The starting design is an antibody Fv that sits against a lysine- and arginine-rich face of its target, a pyridoxamine 5'-phosphate oxidase N-terminal domain-containing protein from Actinomycetes. All structures and binding outcomes here are computer predictions, not measurements.

Target: MSVIDEIGRSKHVSLVTFKRDGTGVATPVWHVTEGNELYVVSEAKAWKVKRVRNTGRAEVTVCDLRGRIAPGAASAKGTARLLDEAGTAAAREKLARKYVSSRVGNWFARLLHLRRPPLVAIAVTL

Starting design: VH: QVQLQESGAGLVKPSETLSLTCGVAGGSISDSNYSWIRQPPGKGLEWIGEILDEETTYYNPSLKSRVTISVDTSKSQFSLKLSSVTAADTAVYYCARSDDGDDDSNAFDYWGQGTLVTVSS VL: DIQMTQSPSILSASVGDRVTITCRASQSIGNKLAWYQQKPGKAPTLVIYDASKRYSGVPSRFSGTESGTEFTLTISSLQPDDFATYYCQQRRYDPYTFGQGTKLEIK

Numbering runs sequentially along each chain rather than by an antibody scheme. The heavy loops meet a target helix bearing Trp47, Lys50, Arg51 and Arg53, while heavy Asp31 reaches target Lys19 and Arg20. Target Lys45 lies between the chains, forming salt bridges with heavy Glu50 and light Asp94. Light Tyr93 rests along the target loop from Arg115 to Pro117. This design is the current lead until another outperforms it.

Would heavy S30W with heavy N33D count as an affinity-maturing change?

Result: No, it erodes predicted affinity. In CDR-H1 of the lead, Ser30 makes backbone hydrogen bonds to target Lys50 and Asn54, while Asn33 touches target Trp47 and bonds to Lys50. The variant cannot be placed reliably, so its contacts offer no explanation.

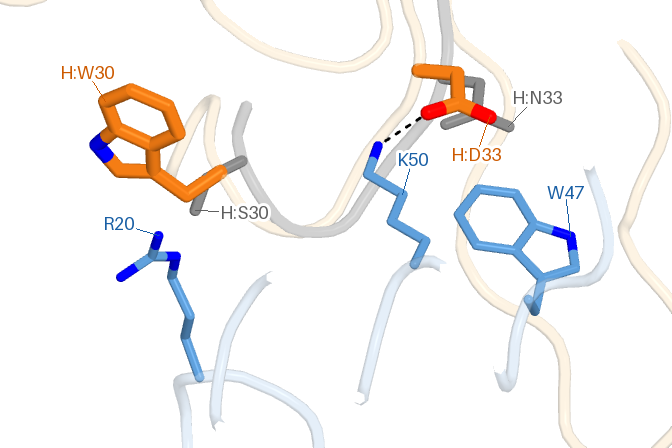
Heavy S30W and N33D near target Arg20, Trp47 and Lys50, with old side chains gray, new ones orange and target residues blue. Only one of the repeated predictions is pictured each time, with dashes for its possible hydrogen bonds; only those that persist from model to model count as bonds in the text.

How does the heavy N106H design compare with the current lead?

Result: It matches the lead closely in predicted affinity and is not kept. Asn106 in CDR-H3 only grazes target Trp47, whereas histidine rests against it, apparently to little benefit.

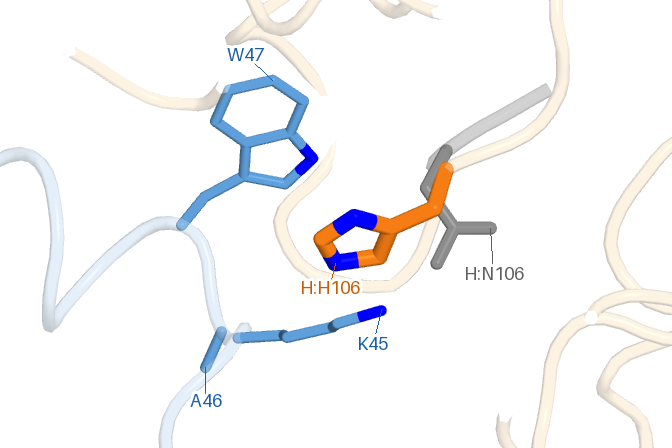
Heavy N106H beside target Lys45, Ala46 and Trp47.

Is binding up, down or flat after heavy Y58W and light R92K?

Result: Down, by prediction. Heavy Tyr58 in CDR-H2 lies against target Lys45, and light Arg92 in CDR-L3 pairs with target Glu43. Both substitutions preserve chemical class, yet no dependable pose emerges. Shape may matter at either site.

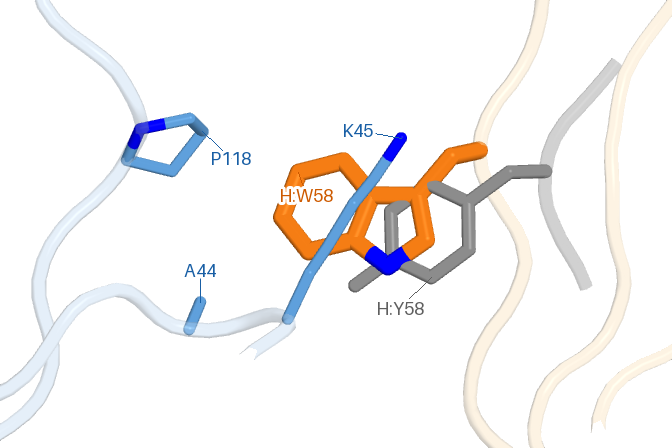
Heavy Y58W with target Ala44, Lys45 and Pro118.

Does heavy D31G mature affinity?

Result: No, predicted affinity falls sharply. Asp31 in CDR-H1 contacts target Lys19 and Arg20 and hydrogen-bonds to the latter's backbone, though it lies near the like-charged target Asp21. The variant's placement is uncertain, but glycine removes the side chain and may also loosen the loop.

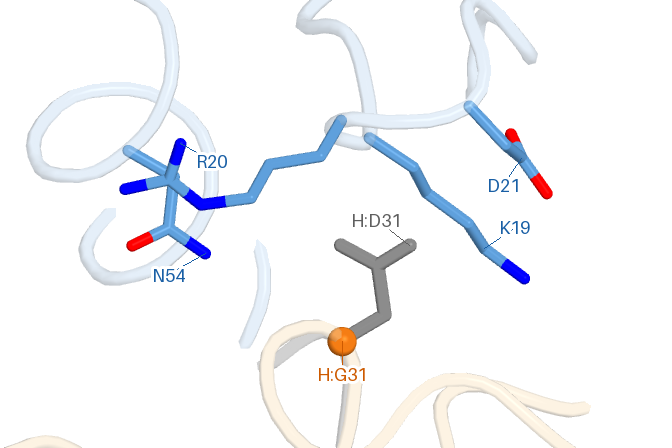
Heavy D31G, overlaid on the earlier design's pose, with target Lys19, Arg20, Asp21 and Asn54.

How does heavy D31Y with heavy L52F measure up to the current lead?

Result: It falls short in predicted affinity. Aromatic rings replace the aspartate beside target Arg20 and the CDR-H2 leucine whose backbone bonds to target Lys50. The new contacts are unresolved, although losing heavy Asp31 is a plausible cost, given the glycine result.

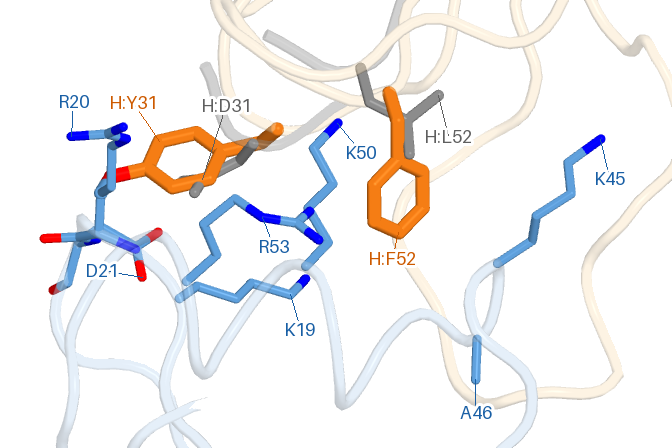
Heavy D31Y and L52F among target Lys19, Arg20, Asp21, Lys45, Ala46, Lys50 and Arg53.

Up, down or flat: where does binding go after heavy D109N?

Result: Up, in the prediction, and this design becomes the current lead. Neither aspartate nor asparagine at this CDR-H3 position keeps in touch with the target, so contacts do not explain the gain. Removing the charge might influence how the loop settles.

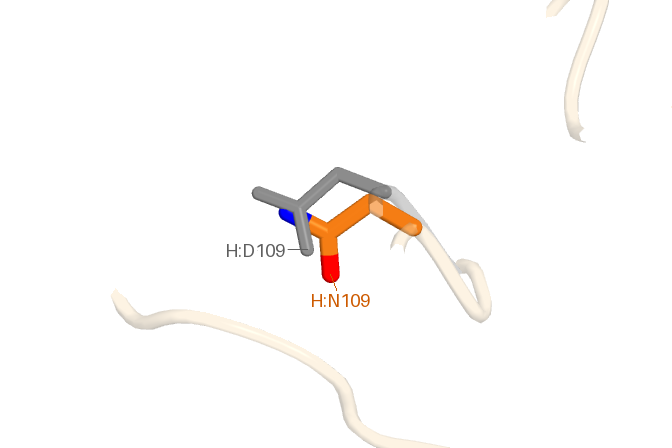
Heavy D109N, with no target residue near enough to draw.

Would heavy N33Y with heavy T56I be considered affinity-maturing?

Result: Yes, predicted affinity improves, and both are carried forward. Heavy Tyr33 lies against target Lys45, Trp47 and Lys50, exchanging asparagine's hydrogen bond to Lys50 for one to the Lys45 backbone. In CDR-H2, Ile56 presses on target Arg53, which threonine only brushed. Lysine and arginine have hydrocarbon stems that can suit a ring or branched side chain, so either substitution could contribute.

Nearby, heavy Asp31 trades its backbone bond with target Arg20 for a salt bridge and no longer sits close to target Asp21. Heavy Leu52 gains contact with target Lys45, while heavy Ser32 loses its bond to target Lys50.

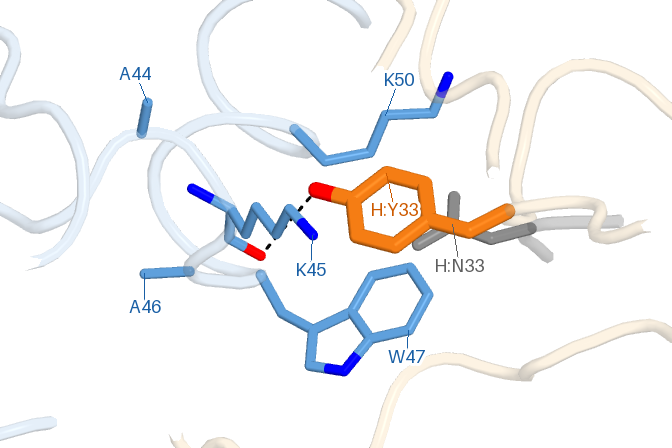
Heavy N33Y with target Ala44, Lys45, Ala46, Trp47 and Lys50.

Where does heavy S30R with heavy N106H stand against the current lead?

Result: It is about level in predicted affinity, so the lead stays. Heavy Arg30 keeps the backbone bond to target Lys50 but replaces serine's hydrogen bond to target Arg20 with contact between like charges. Heavy His106 meets target Lys45 and Trp47 and bonds to the Lys45 backbone. Gains and costs may cancel.

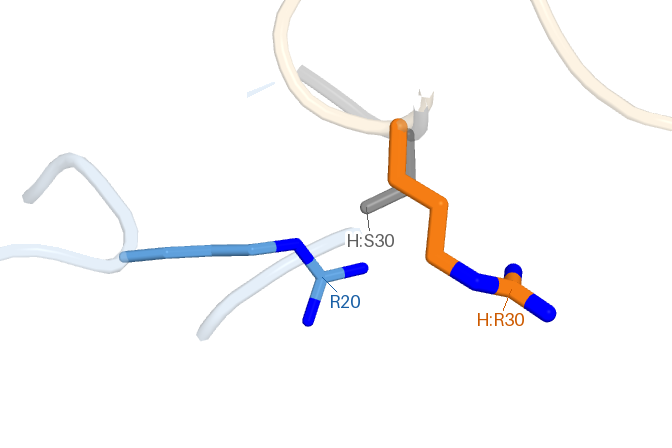
Heavy S30R beside target Arg20.

Does binding rise, fall or hold after heavy S98I and D99E?

Result: It is predicted to fall steeply. In CDR-H3, position 98 still contacts target Trp47 and position 99 still skims it, while heavy Leu52 loses contact with target Lys45. These small differences do not account for so large a drop.

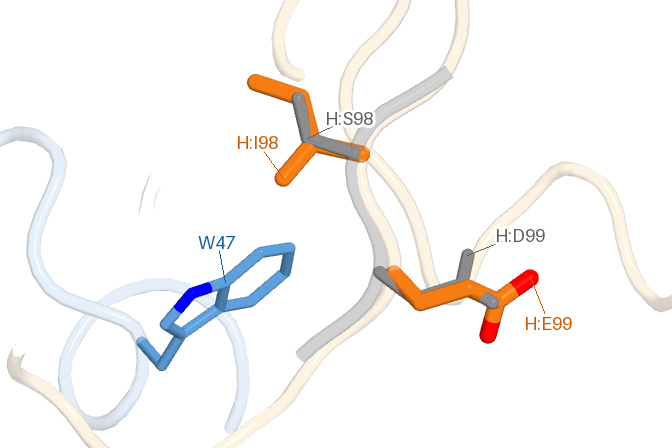
Heavy S98I and D99E near target Trp47.

Is heavy S30K with heavy S98N an affinity-maturing change?

Result: No, computed affinity declines. Heavy Lys30 puts positive charge beside target Arg20, as arginine did, and heavy Asn98 retains serine's contact with target Trp47. Both designs that enlarge heavy Ser98 lose ground, suggesting limited room, although neither isolates that substitution.

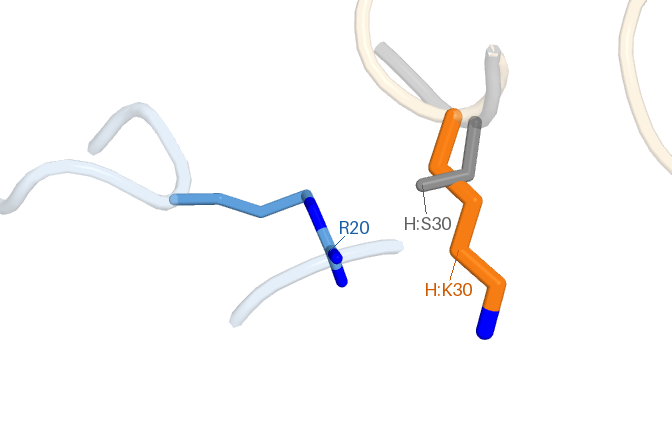
Heavy S30K next to target Arg20.

How does heavy Y33H with heavy D103S compare with the current lead?

Result: It is a close match in predicted affinity, and neither substitution is kept. Heavy His33 still lies against target Trp47 and Lys50 but gives up tyrosine's contacts with Lys45. Ser103 in CDR-H3 just reaches target Trp47, where aspartate had no lasting contact. A smaller ring may do much of tyrosine's job.

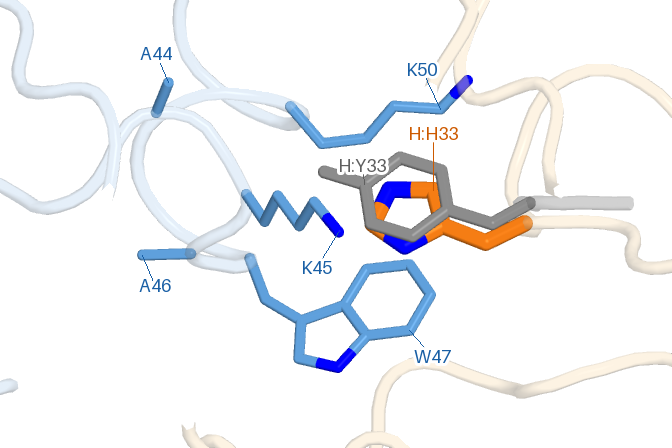
Heavy Y33H with target Ala44, Lys45, Ala46, Trp47 and Lys50.

Is binding up, down or flat with heavy L52I and E54P?

Result: Up, as modelled, and this design becomes the current lead. Heavy Ile52 keeps the backbone bond to target Lys50 but loses leucine's contact with Lys45. Heavy position 54 has no stable target contact before or after. Between them, heavy Asp53 switches its salt bridge from target Arg53 to Lys50. Isoleucine and proline both restrict the backbone and may shape CDR-H2 favorably, but their effects cannot be separated.

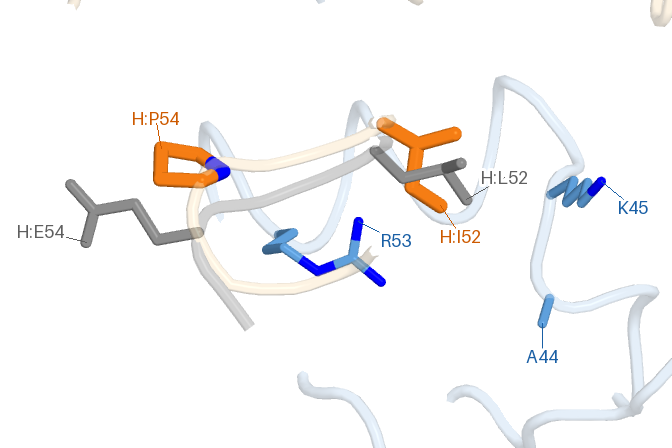
Heavy L52I and E54P near target Ala44, Lys45 and Arg53.

Would heavy Y33E with heavy S105V mature affinity?

Result: No, it severely erodes predicted affinity. Heavy Glu33 still touches target Trp47 and Lys50 but lacks tyrosine's bonds to the target backbone at Lys45 and Ala46. Val105 in CDR-H3 preserves the backbone bond to target Trp47. The antibody shifts: heavy Asp103 gains a salt bridge to target Arg51, while heavy Ser30 and Asp31 release target Lys50 and Arg20, respectively. The ring may help keep CDR-H1 seated.

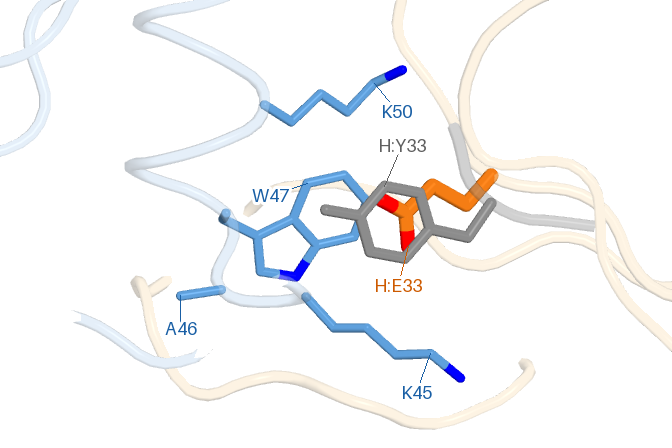
Heavy Y33E with target Lys45, Ala46, Trp47 and Lys50.

How does heavy Y33D with heavy D100E fare against the current lead?

Result: It falls far short in predicted affinity. Heavy Asp33 gains a salt bridge to target Lys50 but loses tyrosine's bonds to the target backbone. Glu100 in CDR-H3 retains contact with target Trp47 and the bridge to Arg51, but leaves Lys19. Heavy Ser30 and Asp31 again lose their hold, suggesting that an added charge pair cannot replace a well-fitted ring.

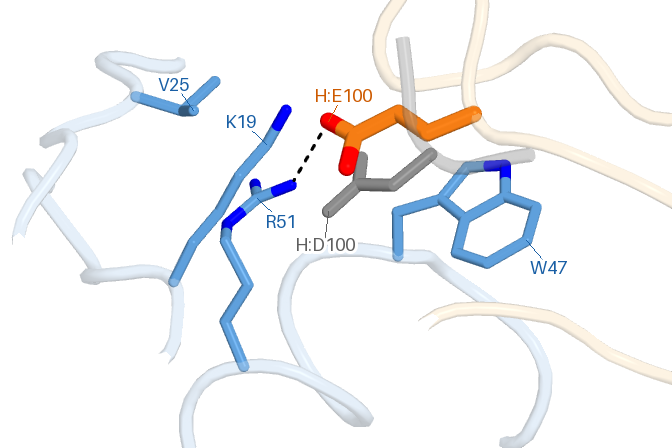
Heavy D100E among target Lys19, Val25, Trp47 and Arg51.

Up, down or flat: what happens to binding after light K32R?

Result: Flat, by prediction, and the lead is unchanged. Arg32 in CDR-L1 forms a salt bridge with target Glu43, where lysine had no persistent contact. That glutamate already pairs with light Arg92, so a second partner may add little.

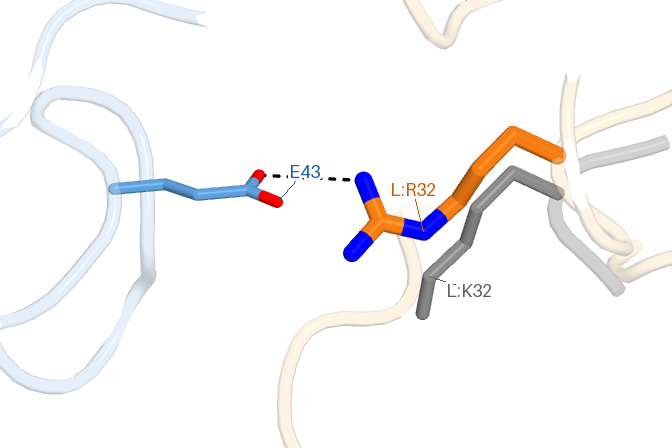
Light K32R beside target Glu43.

The best design overall carries heavy N33Y, L52I, E54P, T56I and D109N, with the light chain unchanged. It is predicted to bind far better than the starting design, through a confidently modelled interface.

Final design: VH: QVQLQESGAGLVKPSETLSLTCGVAGGSISDSYYSWIRQPPGKGLEWIGEIIDPEITYYNPSLKSRVTISVDTSKSQFSLKLSSVTAADTAVYYCARSDDGDDDSNAFNYWGQGTLVTVSS VL: DIQMTQSPSILSASVGDRVTITCRASQSIGNKLAWYQQKPGKAPTLVIYDASKRYSGVPSRFSGTESGTEFTLTISSLQPDDFATYYCQQRRYDPYTFGQGTKLEIK

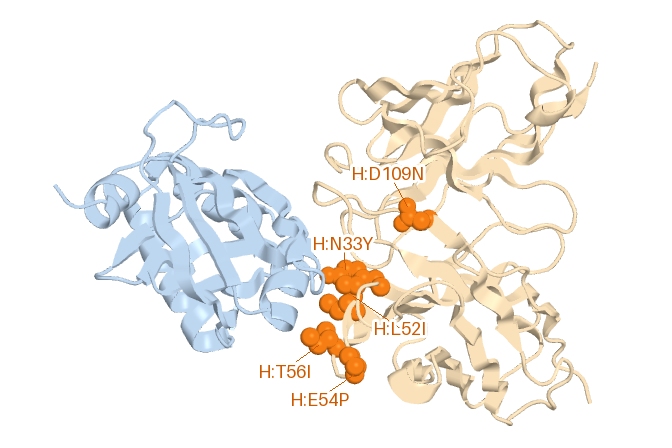
The final complex, with the target pale blue, the binder pale orange and side chains that differ from the start as orange spheres.

Against this target, the predictions favor well-placed acids: heavy Asp31 for target Arg20, heavy Glu50 and light Asp94 for Lys45, heavy Asp53 for Lys50, heavy Asp100 for Arg51, and heavy Asp104 for Lys48. They also favor a ring at heavy position 33 against target Trp47 and Lys50, with tyrosine reaching the target backbone too. Further cover comes from heavy Ile56 on target Arg53, heavy Tyr58 on target Lys45 and light Tyr93 along the target's Arg115 loop, while light Arg92 answers target Glu43. Positions without direct contact deserve attention as well, as heavy Asn109 shows.

The predictions argue against removing heavy Asp31 and, less certainly because the substitutions come in pairs, against an acid at heavy position 33 or more bulk at heavy Ser98. An extra contact or salt bridge does not by itself promise better predicted binding.